# Mutations of a helical minibinder against a bacterial HTH arsR-type domain-containing protein

Target sequence: MQDTLSHIFFALSDPTRRSLLEALSRGDATVSDLASPLLKQMSLPAITKHIKVLVNAGLVTKSVDAQFRQCSINHEAFKDVTDWMEQYRLLWGERFDRLDAYLLNTSKQKDKSRHKETQTFKKRKS

Starting binder sequence: QSRVEELLEFAEIMRIVLEIRIRMMKNSGAISEAEYERLKSELRDVKDYESFLKIVRKIENAQ

Folding the sequences together gives this model.
Amino acid sequence: MQDTLSHIFFALSDPTRRSLLEALSRGDATVSDLASPLLKQMSLPAITKHIKVLVNAGLVTKSVDAQFRQCSINHEAFKDVTDWMEQYRLLWGERFDRLDAYLLNTSKQKDKSRHKETQTFKKRKS
Amino acid sequence: QSRVEELLEFAEIMRIVLEIRIRMMKNSGAISEAEYERLKSELRDVKDYESFLKIVRKIENAQ
């Protein structure tokens, strides 16, 4: 059985869904409001499917009140993600240290500065 | 070898999660617009997991 965080991670792994969440972070919106800026790129059914994924993951709720059908961000789901980050700090810290090294090397041209070996070995390969 | 591309995608997801959280806190009044802009700038420059967690802790302390 998949846990809640697995559903959240899957839902967040798509750029379209992330842009929908950004829009909702600025305020509640109807499906039509959310779809309008995306219709140049994709169909309304495709957008609606993305919203359903967000709802199924618990990241978005739809109002079912008699007068309005609006989508809202579920604040608690996002808090759950950040709580998980703290809870598993030691587990993830090492993996992200590699990311930091990658970003540094990418910005300044990697495979370069292994600079200076006294003599213990002739050469180190990358 | 470790999959750097997967870690970059994961880091992007975490950045977006935190950006959404700080915006919601600004909207609710828990932080000021000035604090929001500062945290957003800090988030943009994050390079390691502890730096992400520092922002998480600032969010929790602001509540």

The site on this HTH arsR-type protein is mostly helical. Helix 1 of the 63-residue binder lies across a hydrophobic surface that includes target F9, L12, L21, F78, V81, M85, W92 and F96, while helix 3 runs beside target M85, E86 and R89. Charged target residues such as R18, E22, K79 and D83 border the surface.

All structures and binding outcomes here are computed predictions rather than measurements. Each variant is compared with its parent, the best design up to that point, and mutations always refer to the binder.

## The middle of helix 1 and its neighbours

R23S/L53M is predicted to impair binding. In the parent, R23 forms a salt bridge with target E22 and a hydrogen bond with target S25, and L53 rests against target M85, E86 and R89. Serine is probably too short to keep the polar links, but the variant has no reliably modelled complex, so neither mutation can be singled out.

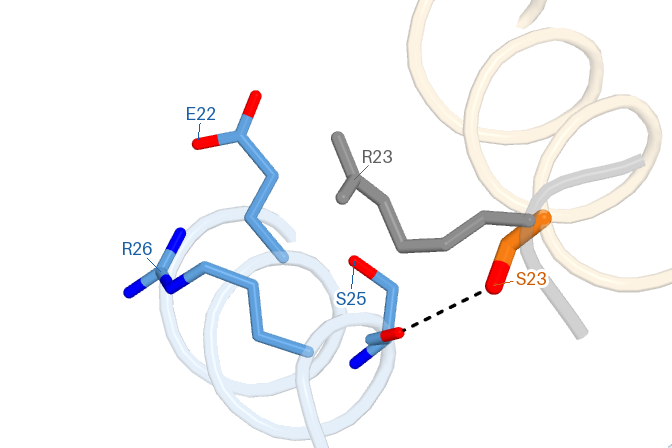
R23S beside target E22, S25 and R26, with the old side chain in gray, the new one in orange and target residues in blue. Here and below, any dashes link polar atoms that lie close in one sampled model; the text counts only contacts that most of the models share.

M14I/I16W/R21H ranks lower than the parent, and its placement on the target is uncertain. Binder M14 lies against target M85 and F96, I16 meets target R18, and R21 runs along target F78 and K79 while hydrogen bonding to T82. Histidine may lack that reach, and the altered shapes at 14 and 16 may also fit poorly.

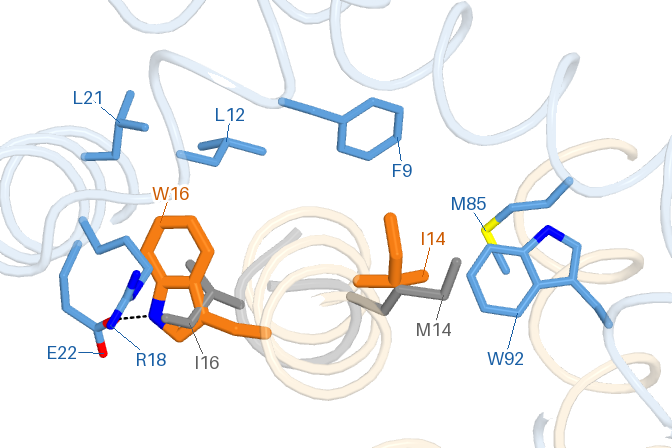
M14I and I16W among target F9, L12, R18, L21, M85 and W92.

M14S/L53V is also predicted to impair binding. Both mutations shorten side chains that touch target M85 in the parent. Less coverage of this methionine is a possible cause, but no dependable pose is available to test the idea.

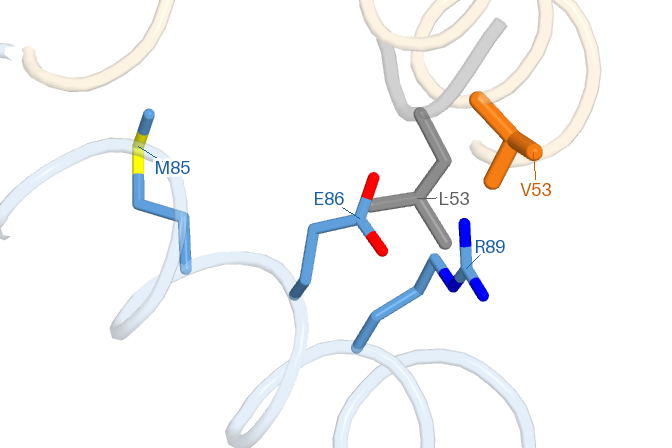
L53V next to target M85, E86 and R89.

With I13F/V17F, the design ranks lower. The parent's I13 sits against target F9, L12 and S13, and V17 against target F78 and V81. Two rigid rings one helical turn apart may crowd a surface that accepts aliphatic groups, although the variant's own contacts remain unresolved.

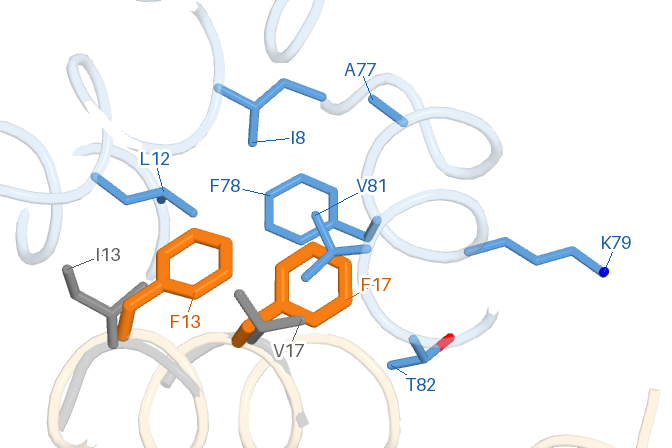
I13F and V17F, laid onto the earlier design's pose, near target I8, L12, F78 and V81.

I16F/V17I is predicted to improve binding greatly and becomes the parent. Where I16 meets only target R18, F16 also reaches target L12 and L21. I17 keeps the valine's contacts with target F78 and V81 and adds L12. The pair appears to fill the hydrophobic surface around target L12 more completely, even though binder I20 loses target L21 and binder F10 loses target W84. The share due to each mutation is unknown.

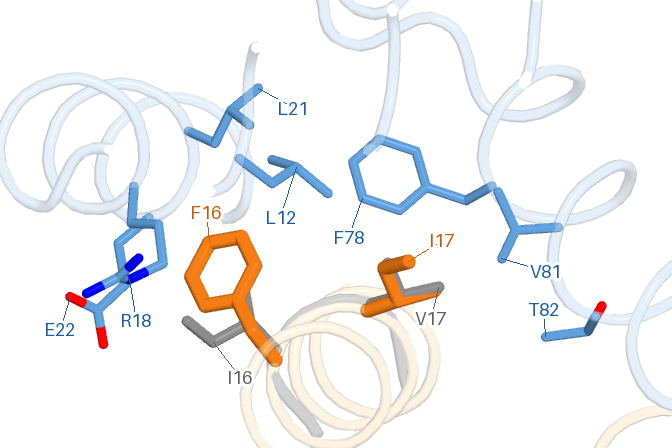
I16F and V17I with target L12, R18, L21, F78 and V81.

## The far end of helix 1 and the adjoining face of helix 3

F16A/R23E/Y49F ranks far lower than this parent and yields no trustworthy pose. Alanine removes the ring that covers target L12, R18 and L21. Glutamate at 23 turns a partner of target E22 into a like charge, and phenylalanine lacks the hydroxyl through which Y49 probably bonds to the backbone of target M85. Any of these could contribute.

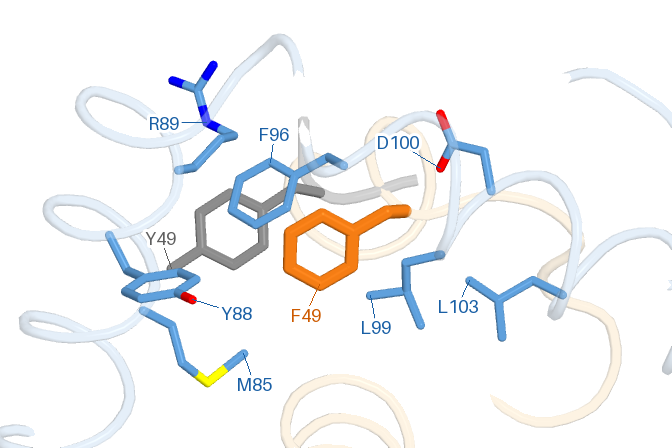
Y49F among target M85, Y88, R89 and F96.

V4I/R21Y/N27S is predicted to impair binding severely. In the parent, V4 touches target Y102, R21 contacts target F78, K79 and T82, and N27 hydrogen bonds to the backbone of target S25. Tyrosine and serine may be unable to reproduce the polar contacts, though the complex is too uncertain to show this.

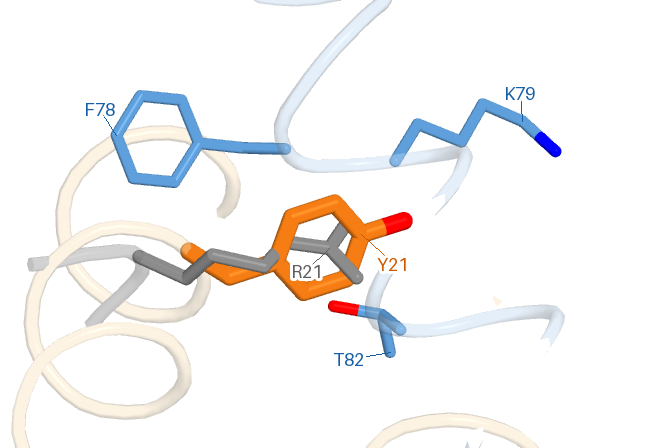
R21Y beside target F78, K79 and T82.

R21Y/L53S likewise ranks far lower, with no settled binding mode. Serine removes most of the side chain facing target M85, E86 and R89. Because R21Y recurs in two sharply lower variants, a stiff ring may be a poor substitute for flexible arginine beside target F78 and K79, but neither variant isolates it.

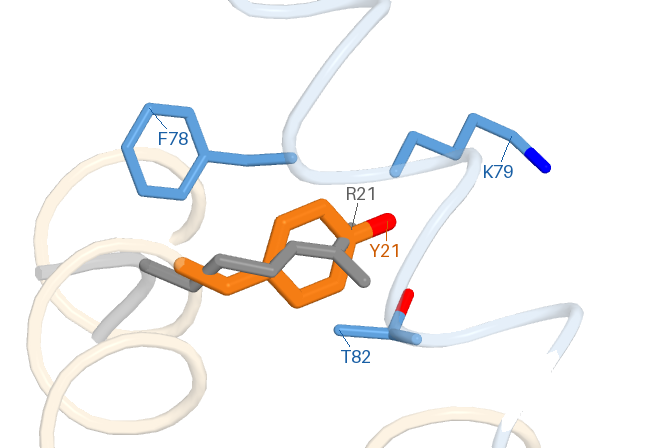
The R21Y mutation of this variant, with target F78, K79 and T82.

M14S/M24L/E60V brings a large predicted improvement in binding and is carried forward. S14 exchanges methionine's contacts with target F9 and M85 for a hydrogen bond to target W92, and binder I17 now touches both of those residues. L24 keeps target I73 and H75 and adds S25 and F78. V60 rests on target T82, giving up a salt bridge to target K79 but removing a negative charge near D83.

Better nonpolar fit and less repulsion plausibly outweigh the lost hydrogen bonds from binder R21 to target T82 and from binder Y49 to the target M85 backbone. Since M14S also occurs in a lower-ranking variant, its value may depend on the surrounding residues.

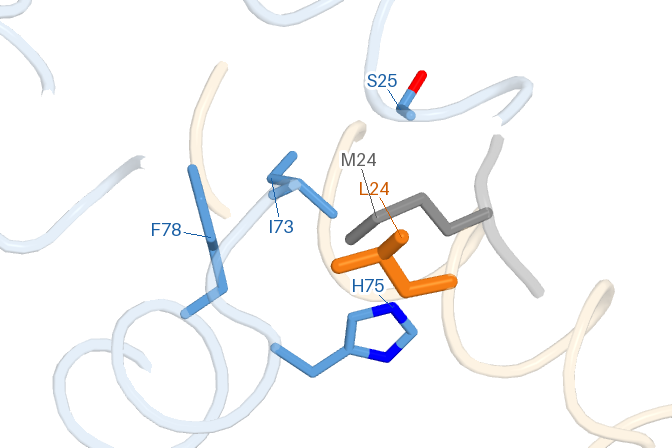
M24L against target S25, I73, H75 and F78.

I17M/I20A/L24A ranks far below the new parent and cannot be placed reliably. The parent's I17 contacts target F9, L12, V81 and M85, I20 contacts target S25 and F78, and L24 adjoins target I73, H75 and F78. The two alanines strip much of this hydrophobic stripe, a likely cost whatever methionine contributes.

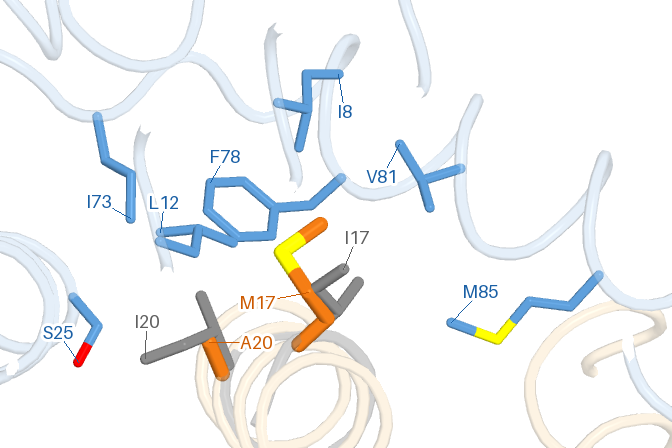
I17M and I20A, laid onto the earlier design's pose, with target L12, S25, F78, V81 and M85.

## Helix 1 and its charged flanks

E9L/I13L/R15E is predicted to impair binding. L13 retains target F9 and L12 but trades S13 for R18. L9 makes no lasting contact, whereas the glutamate grazes target S13. E15 loses arginine's contact with F121 in the target's C-terminal tail, and binder V46 loses it too, while binder F52 leaves target M85. These scattered changes suggest a looser fit without identifying one cause.

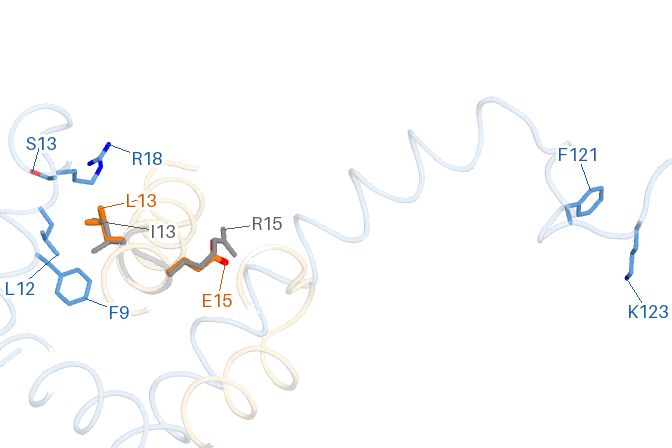
I13L and R15E with target F9, L12, S13, R18, F121 and K123.

E12K/V46A leaves predicted binding essentially unchanged, and the parent is kept. E12 only brushes target R18 in this parent, and K12 puts a like charge nearby. A46 gives up valine's contact with target F121, while binder Y49 gains a hydrogen bond to the backbone of target G93. Either these peripheral changes matter little or they offset one another.

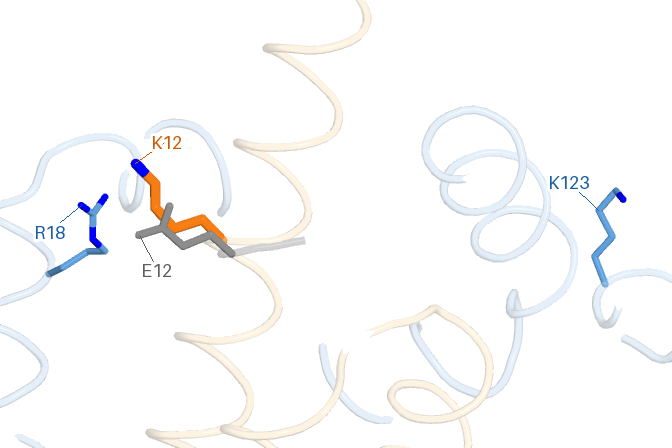
E12K near target R18 and K123.

For L8M/F16M/R21L, the ranking is far lower and the pose unresolved. The parent's L8 touches target L99, F16 spans target L12, R18 and L21, and R21 lies along target F78 and K79. All the replacements are hydrophobic, which suggests that hydrophobicity alone is insufficient; the flat ring at 16 or the long, charged side chain at 21 may matter.

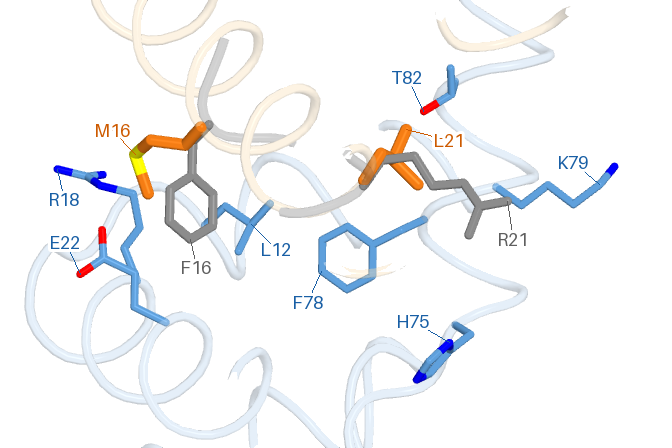
F16M and R21L, laid onto the earlier design's pose, near target L12, R18, F78, K79 and T82.

E19R/S28K ranks about level with the parent and is not retained. Neither original residue has a persistent target contact. R19 forms a salt bridge with target E22 and K28 leans on target H75, while binder V60 loses target T82. The new contacts may be worth little because solvent competes for charged groups at the rim.

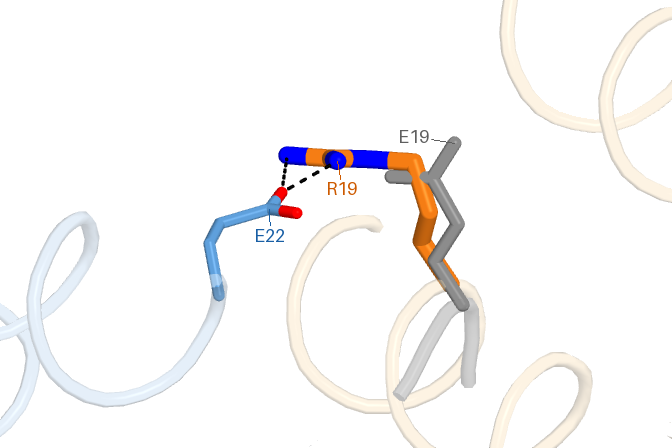
E19R beside target E22.

## Helix 3 and the interface margins

E6Q/Y36F/L53S is predicted to improve binding and becomes the parent. Positions 6 and 36 have no stable target contact before or after, and S53 drops leucine's remaining contact, with target R89. Binder R23 also loses its hydrogen bond to target S25, and binder A11 and V46 lose target F121. The contacts do not explain the gain. L53S is evidently tolerated here, although it ranks far lower alongside R21Y in an earlier parent.

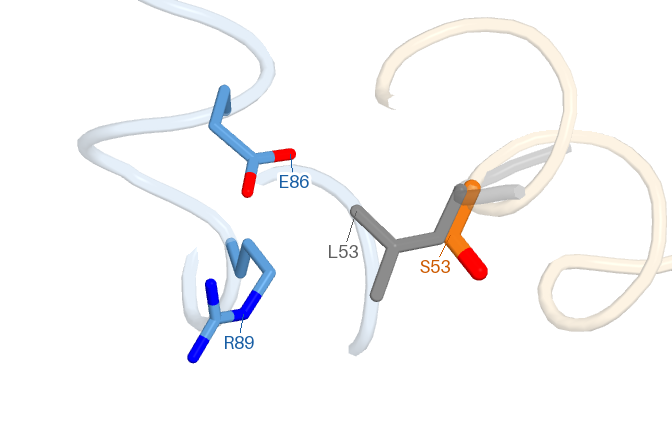
L53S near target E86 and R89.

V56L/Q63E ranks lower than this parent. L56 keeps valine's contacts with target M85 and E86 and extends to R89. E63 forms a salt bridge with target K79 but loses glutamine's hydrogen bond to target D83. Farther away, binder L7 loses target R98 and Y102, and binder L8 loses target L99. Local gains may thus come at the expense of the seating of helix 1.

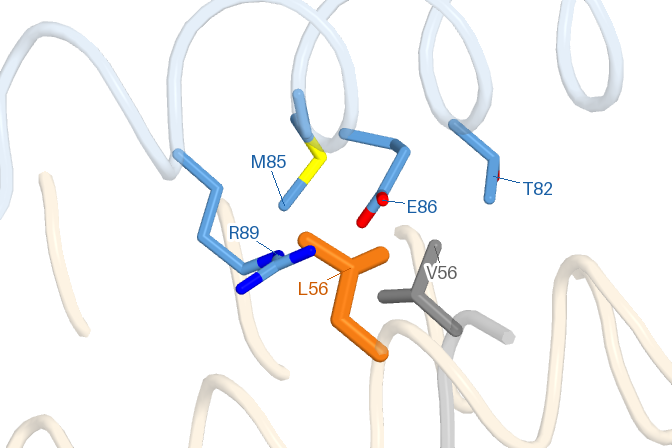
V56L among target T82, M85, E86 and R89.

R3I/L24Q/F52V is predicted to impair binding sharply. I3 loses arginine's contact with target Y102. Q24 hydrogen bonds to target H75 but gives up leucine's contacts with target S25, I73 and F78. V52 only skims target M85, whereas F52 covers M85, W92 and F96. Binder V4 and L7 lose contacts as well. The hydrogen bond apparently cannot compensate for so much lost nonpolar contact.

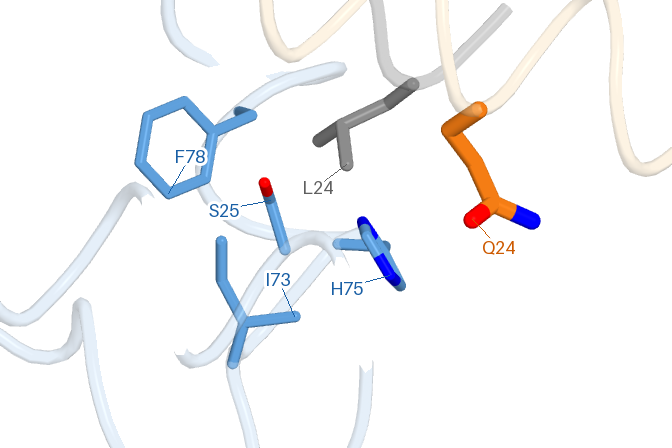
L24Q with target S25, I73, H75 and F78.

S14M/F16S/Y49H ranks lower. M14 replaces the hydrogen bond to target W92 with contacts to F9, M85, W92 and F96, and H49 keeps tyrosine's partners, target W92, G93 and F96. S16, however, loses target L12 and L21 and scarcely reaches R18. Removing the ring is a plausible cause, though binder L7 and L8 also lose contacts around target L99.

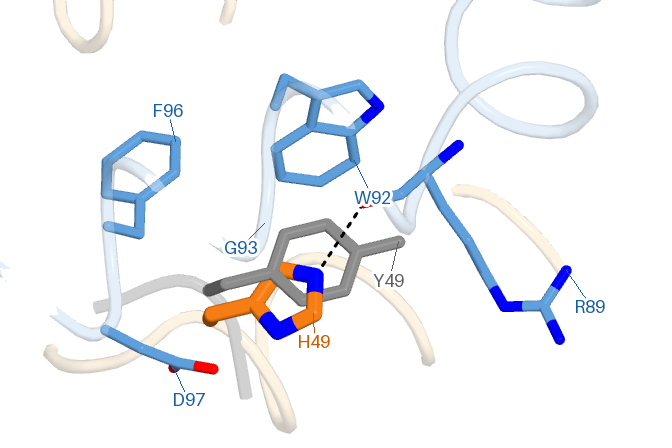
Y49H among target R89, W92, G93, F96 and D97.

## What the target asks of a binder

The best design overall carries E6Q/M14S/I16F/V17I/M24L/Y36F/L53S/E60V. It ranks far higher than the starting binder, and its interface is predicted with confidence.

Final binder sequence: QSRVEQLLEFAEISRFILEIRIRLMKNSGAISEAEFERLKSELRDVKDYESFSKIVRKIVNAQ

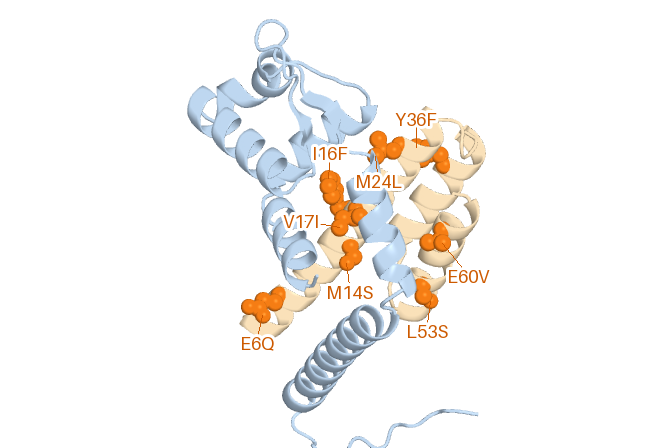
The whole final complex, with the target in pale blue, the binder in pale orange and side chains that differ from the start as orange spheres.

The predictions favor a continuous hydrophobic stripe on helix 1, although every mutation was tested in combination. They favor phenylalanine at binder position 16 over target L12, R18 and L21, isoleucine at 13 and 17 around target F9, L12 and V81, and branched aliphatic residues at 20 and 24 beside target F78. Arginine at 21 is present in every higher-ranking design.

Binder F10, Y49 and F52 supply aromatic cover for target W92 and F96, and small, polar S14 can hydrogen bond to W92. Binder R3, V4, L7 and L8 hold the start of helix 1 against target L99 and Y102. Uncharged residues at 60 and 63 appear to suit the region around target T82 and D83, while position 53 can be small.

The predictions disfavor variants that remove the ring at 16 or 52, put rings at both 13 and 17, shrink 20 and 24, make 24 polar or replace R21. Added salt bridges at the rim bring no predicted benefit in the variants tested, so the modelled priority is close nonpolar fit across the centre of the site.